User: The target is a bacterial antibiotic biosynthesis monooxygenase: MAYAITHFWPGATQEQYEREIRALHPADGSLPLGQLFHAAGTTEGGIFIMAVHESQESWETFRDQVVIPMSAQVVDGFPAPPVERDVELFHVFPDHILGD
The starting antibody Fv, numbered sequentially along each chain, is: VH: EVQLVESGAEVKKPGASVKVSCKASGYTFTEDNIHWVRQAPGQRLEWMGWINADTGGTKYSQKFQDRVTITRDTSASTAYMELSSLRSEDTAIYYCARSDTPTLEGGKVTYIEMFKYWGQGTLVTVSS VL: QSALTQPASVSGSPGQSITISCTGTSSKVGISFSVSWFQQHPGKAPKLMLYDSKNRPSGVSSRFSGSKSGNTASLTISGLQAEDEADYYCSSLGWGIAGVFGGGTKLTVL

Predicted starting complex, target first:
């Protein structure tokens, strides 16, 4: 069952986001294993990221094996921990975001 | 053999600053990060921050970010930690430590020996 | 910054096996559960005993082993010896923090 995560990164800038993504995502621009969707944007007070994973387990595996270890090593990355909200999805439209 | 050798013990008054050095040998200094970890008497280990020895970039614990500065001199293979506005609760042993830089293989991090090598520790005493 | 809970003390007799636990607190976010274990004798710097929950660095006795189940990591010392008497710390990574340390466990060998 698809699983969504949102992160609000207080005080973060687009440059900090780009440094984080270079450490966390494949260099060829594809999504990490198990991630179906990724969007990021500027919002009041920082950067907002939303992502969808194939499952809660897919997200937790990525978080524990990649995001936390690699983000800890990013020079001039995000300045503070995120505010996280996770969502068990019951509807995705358009459906092709889940496909492939 | 890998060694981290720290500067000698310091006695400081409240409000002063202290700068502890950590000289590395036995490896290529720019290959790994240097971390600073302190331990007050009878207390747990507490991570303060790290420096990438190659780029000079730093990351600090939120608790210390307004008072700590970590630097390095690549020509001397030495990292430094400076803590300002000292208080009595800053009395502790200050360790430098080396950790592997994590890498991704197959989409996950592997081969991390965090804090494998430690300096001998530098006692900093803050008393009035 | 203590998201890792350890018992304050454990004890054992020479030759026994003992286990020290390290449990992530109820935080849903921010702590990896791939832990490291450190041994610290009085007046000495910590020594890395295990990394990535179960891997031994070169030079660490096979009497030290590790495991992980859910949010709990365990350090097991078999064939307990007097020199094993020390403090033991688990550590993990957190959001923007390269070292989250547990409170430590004092091991006494009776």

Model: All structures and effects here come from computation, not from experiment.

User: Does VH K108L reduce the binder's affinity for the target?

Model: No, it is predicted to raise it. VH Lys108, in CDR-H3, has no lasting contact, whereas leucine lies against the target's Thr61 and Gln65. Nearby, the VH Val109 backbone gains a hydrogen bond to target Gln65, and VH Pro102 reaches target Pro69. A less flexible, uncharged side chain probably helps seat the loop. This becomes the reference.

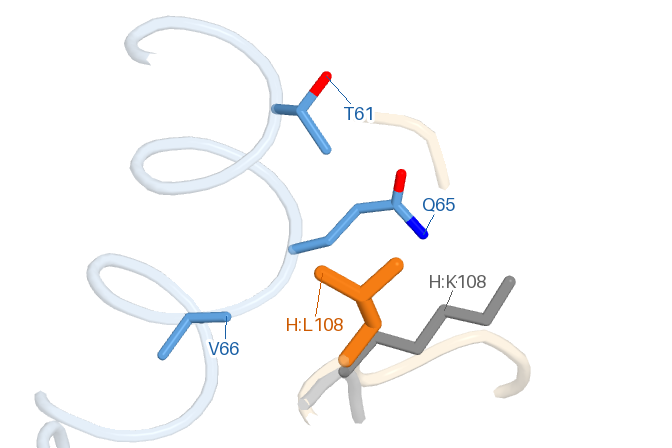
VH K108L is shown near target Thr61, Gln65 and Val66, with the old side chain gray, the new one orange and target residues blue. Dashes in these pictures mark polar contacts in a single prediction; the text counts only contacts that most of the models share.

User: Should VH K59G + VH G107V + VL W95F + VL I97M be considered a gain-of-binding variant?

Model: No, predicted binding drops sharply, and the complex cannot be modelled reliably. In the reference, VL Trp95 in CDR-L3 nestles among target His7, Trp9, Arg63, Val67, Ile68 and Pro82, while VH Lys59 hydrogen-bonds to the target backbone at Ser71 and Val74. The other mutated residues are peripheral. Shrinking the ring or removing the lysine could be costly, but neither is isolated.

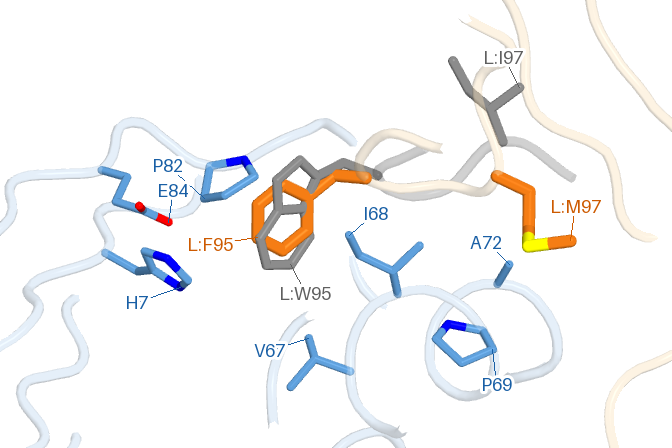
VL W95F + VL I97M is shown with target His7, Val67, Ile68, Pro69, Ala72, Pro82 and Glu84.

User: Tell me whether the VL F33L variant gains or loses affinity.

Model: It loses predicted affinity, so the reference stays. VL Phe33, in CDR-L1, rests against target Gln65; the leucine instead makes a backbone hydrogen bond to target Asp64. VH Leu108 and VH Val109 also let go of Gln65, suggesting that in this setting the ring helps position CDR-H3.

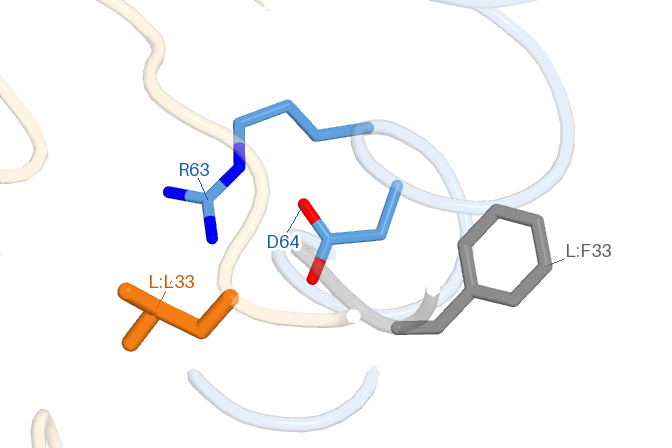
VL F33L is shown near target Arg63 and Asp64, with the old binder overlaid on the new pose.

User: Does VH L108I + VL F33L + VL G96Q + VL I97V reduce affinity?

Model: No, modelled affinity rises, making this the reference. VL Gly96 has no stable contact, but glutamine reaches target Trp9, Phe78, Ala80 and Pro81 and hydrogen-bonds to Ser71. VH Ile108 keeps target Gln65, VL Leu33 meets target Asp64 and Pro69, and VL Val97 stays marginal. Filling the space beside VL Trp95 plausibly offsets F33L, though the mutations share the credit.

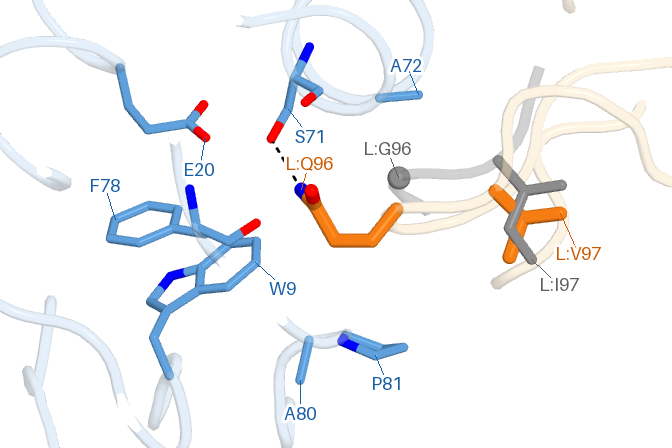
VL G96Q + VL I97V is shown with target Trp9, Glu20, Ser71, Ala72, Phe78, Ala80 and Pro81.

User: Is VH P102L + VL K28L + VL L33A + VL G94F a gain-of-binding variant?

Model: No, the predicted loss is large, with no dependable placement on the target. In the reference, VH Pro102 sits against target Met70 and Gln73, and VL Leu33 against target Asp64 and Pro69. VL Lys28 and VL Gly94 only skim target Ile68 and its surroundings. Replacing proline and glycine may distort both CDR3 loops, but the cause is unresolved.

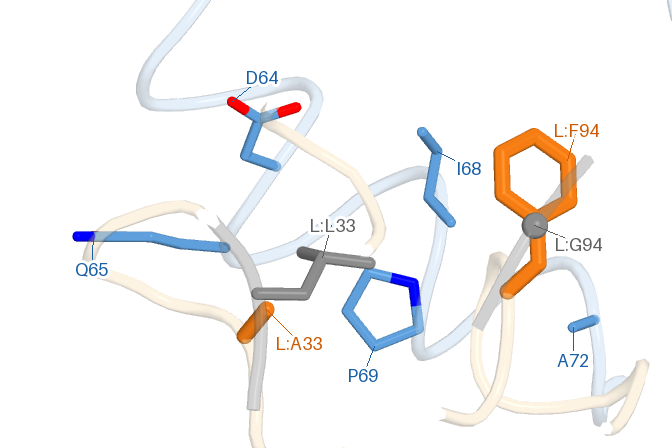
VL G94F + VL L33A is overlaid on the earlier pose, with target Asp64, Gln65, Ile68, Pro69 and Ala72.

User: Does VH N33S + VL K28R + VL S32G + VL L93D gain or lose affinity?

Model: It is expected to lose affinity and is set aside. Glycine removes the hydrogen bond from VL Ser32 to target Asp64. VL Asp93 still touches target Pro69, but puts a charge where leucine offered a nonpolar match. Either could hurt. VH Ser33 and VL Arg28 contribute little contact, like the residues they replace.

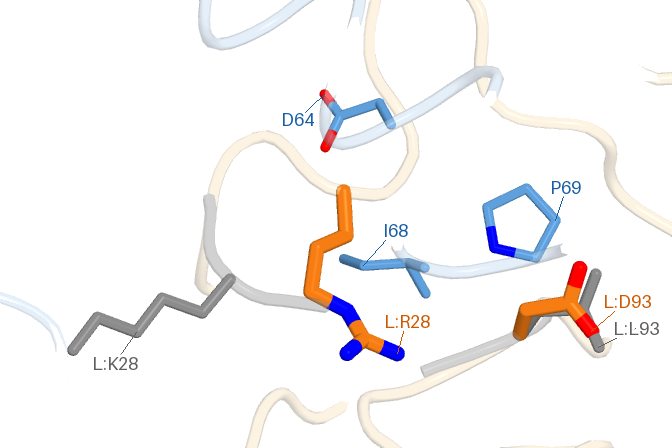
VL K28R + VL L93D is shown near target Asp64, Ile68 and Pro69, with the old binder overlaid on the new pose.

User: Does VH T58A + VL L93I reduce affinity?

Model: No, computed affinity stays about level, and the reference is kept. Neither threonine nor alanine at VH 58 engages the target. VL Ile93 adds target Ile68 to leucine's contact with Pro69, but VH Val109 loses Pro69, so the changes may cancel.

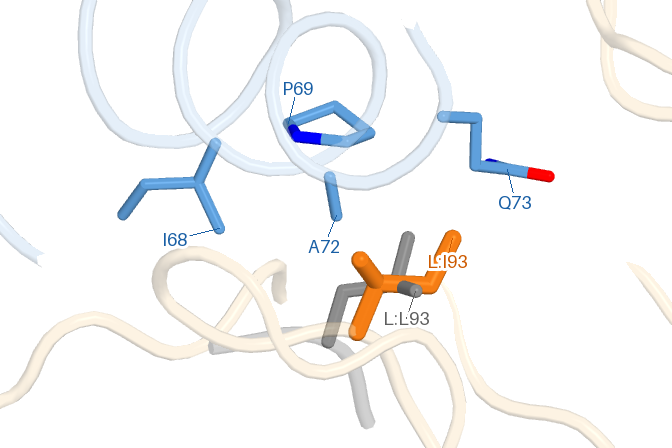
VL L93I is shown with target Ile68, Pro69, Ala72 and Gln73.

User: Should VL I31V + VL L93I count as a gain-of-binding variant?

Model: Yes, it gains predicted binding and becomes the reference. VL Ile93 again spans target Ile68 and Pro69. VL Val31 brushes target Asp64 and Ile68, where isoleucine had no stable contact. VL Ser32 now bonds to the backbone of target Asp64, and VH Val109 shifts from target Pro69 to Val66. Given the previous step, the smaller valine may help CDR-L1 settle, alone or together with VL Ile93.

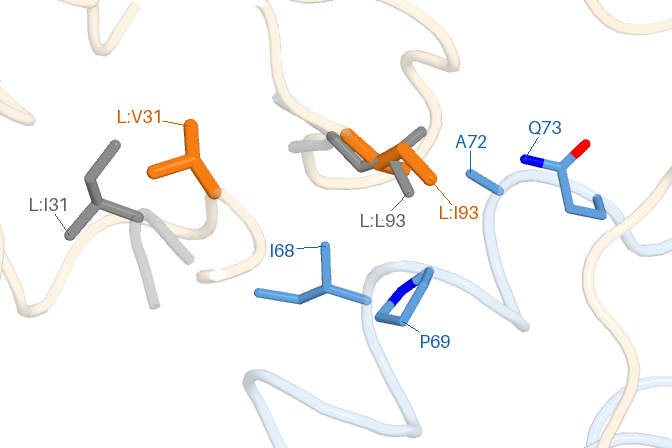
VL L93I + VL I31V is shown with target Ile68, Pro69, Ala72 and Gln73.

User: Tell me whether VH L104F + VH Y111L + VL S32K + VL W95P gains or loses affinity.

Model: It loses heavily in the prediction, which yields no trustworthy complex. The reference uses VH Leu104 against target Leu24, Val66 and Met70, VH Tyr111 against target Pro69, and VL Ser32 for its hydrogen bond. Proline cannot fill the pocket that VL Trp95 occupies, making it a likely suspect among these mutations.

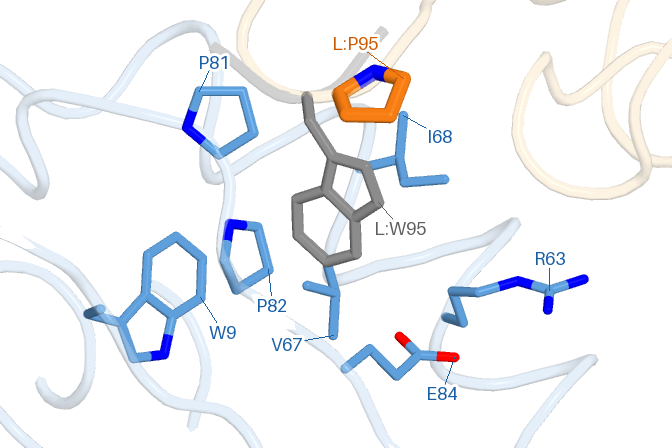
VL W95P is shown with target Trp9, Arg63, Val67, Ile68, Pro81, Pro82 and Glu84.

User: Does VH T103N + VH G107K + VL S32G + VL A98F reduce affinity?

Model: Yes, predicted affinity falls, so the reference stands. VH Lys107 reaches target Pro26 and Leu33, and VL Phe98 meets target Gln73, both replacing glancing contacts. VH Asn103 remains marginal. However, VL Gly32 forfeits the bond to target Asp64, and CDR-H2 loses contacts along target Ala72, Val74 and Val75. The added bulk may displace existing interactions.

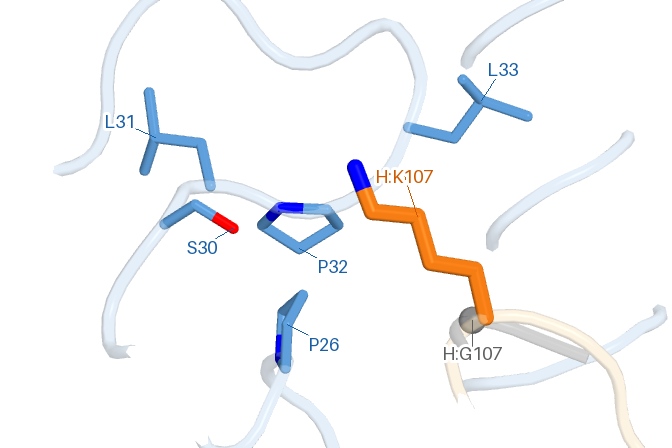
VH G107K is shown with target Pro26, Ser30, Leu31, Pro32 and Leu33.

User: Is VH Y111T + VL L33P a gain-of-binding variant?

Model: No, modelled binding is essentially neutral, and neither mutation is kept. Threonine gives up the contact of VH Tyr111 with target Pro69, while proline touches target Asp64 just as VL Leu33 does. The tyrosine contact appears dispensable.

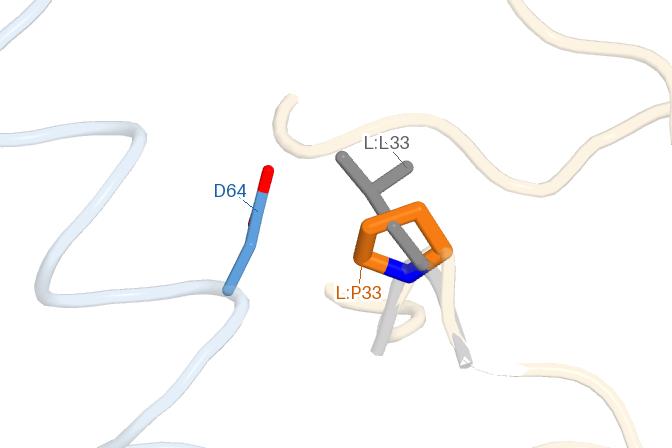
VL L33P is shown beside target Asp64.

User: Does VH Y111Q gain or lose affinity?

Model: Neither; predicted affinity hardly moves, and the reference is unchanged. Glutamine also leaves target Pro69, but VH Val109 moves there from target Val66 and forms a backbone hydrogen bond with Gln65. CDR-H3 seems able to compensate.

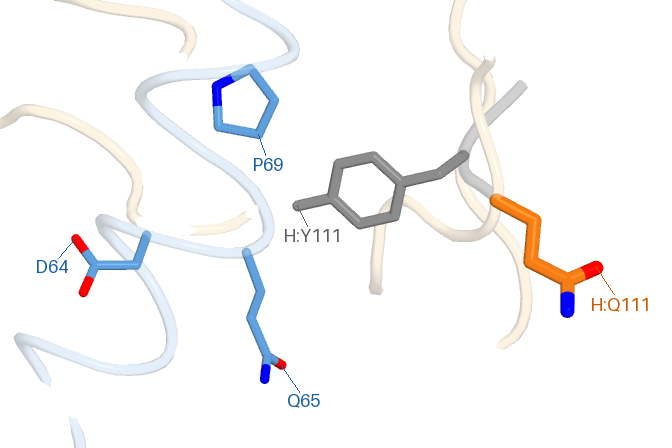
VH Y111Q is shown with target Asp64, Gln65 and Pro69.

User: Does VH Y111N + VL G30K reduce affinity?

Model: No, the prediction leaves it roughly as is, so the reference holds. VH Asn111 likewise drops target Pro69. VL Lys30 lies along target Arg63, where glycine only grazed Ile68, but pairing like charges probably offers little.

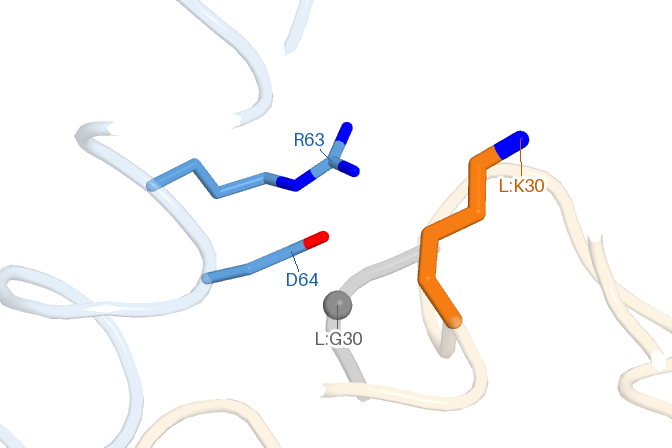
VL G30K is shown near target Arg63 and Asp64, with the old binder overlaid on the new pose.

User: Should VH N33D be considered a gain-of-binding variant?

Model: No, it loses predicted binding and is dropped. Both asparagine and aspartate at this CDR-H1 position only skim target Gln73, so direct contacts explain little. VH Trp50 loses target Val74 and VH Leu104 loses target Leu24, perhaps because an unpaired charge unsettles the neighboring loops.

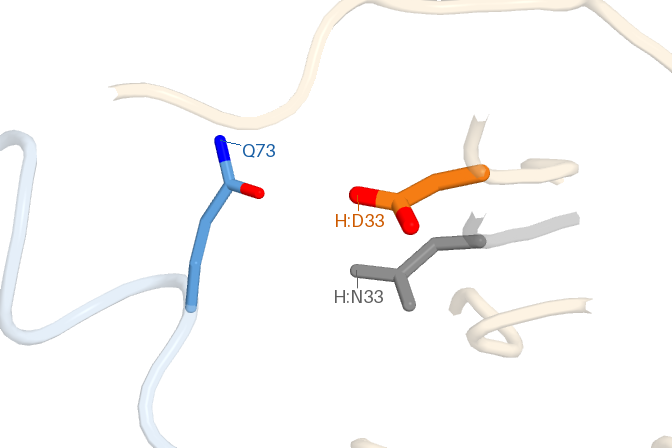
VH N33D is shown beside target Gln73.

User: Tell me whether VH W50L gains or loses affinity.

Model: It gains predicted affinity and becomes the reference. VH Trp50 hydrogen-bonds to the backbone of target Ala72 and touches Gln73, Val74 and Val75; leucine retains only Gln73. Yet the VH Thr58 backbone now hydrogen-bonds with target Asp76, and VH Lys59 forms a salt bridge with target Glu20. The smaller side chain probably lets CDR-H2 approach more closely.

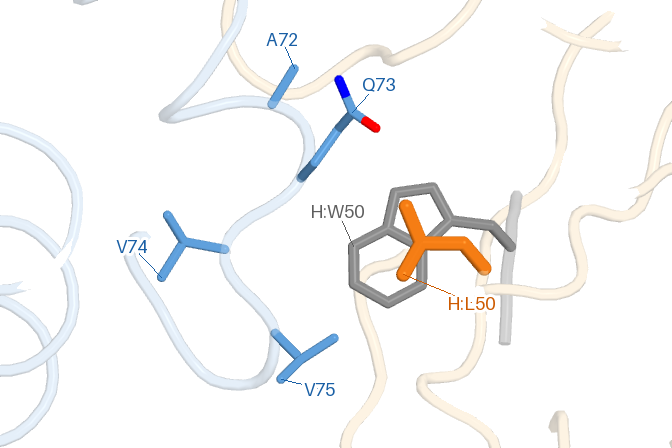
VH W50L is shown with target Ala72, Gln73, Val74 and Val75.

User: Which design is best overall, and what does this target want?

Model: The best carries VH W50L + VH K108I + VL I31V + VL F33L + VL L93I + VL G96Q + VL I97V, and is predicted to bind far better than the start: VH: EVQLVESGAEVKKPGASVKVSCKASGYTFTEDNIHWVRQAPGQRLEWMGLINADTGGTKYSQKFQDRVTITRDTSASTAYMELSSLRSEDTAIYYCARSDTPTLEGGIVTYIEMFKYWGQGTLVTVSS VL: QSALTQPASVSGSPGQSITISCTGTSSKVGVSLSVSWFQQHPGKAPKLMLYDSKNRPSGVSSRFSGSKSGNTASLTISGLQAEDEADYYCSSIGWQVAGVFGGGTKLTVL

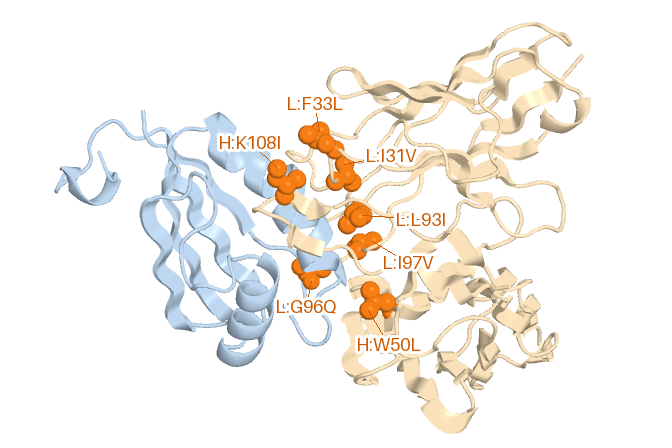
The final complex shows the target in pale blue, the binder in pale orange and side chains differing from the start as orange spheres.

The predictions favor tryptophan at VL 95, in the pocket lined by target His7, Trp9, Val67, Ile68 and Pro82, with VL Gln96 alongside bonding to target Ser71. The target's helical face from Val66 to Met70 suits nonpolar side chains: VL Ile93, VH Pro102, VH Leu104 and VH Val109. At VH 108, leucine is preferred to lysine, and isoleucine also fits.

Polar contacts flank this core. VH Lys59 pairs with target Glu20 and nearby backbone, apparently helped by a compact VH Leu50, while VL Ser27 bonds to target Arg63 and Asp64 and VL Lys28 pairs with target Asp86. VH 111 tolerates several smaller polar residues.

The predictions disfavor aspartate at VH 33, and VL F33L without accompanying mutations. Replacing VL Trp95, VL Ser32 or VH Lys59, or putting a charge at VL 93, also looks risky, although those mutations appear only in combinations.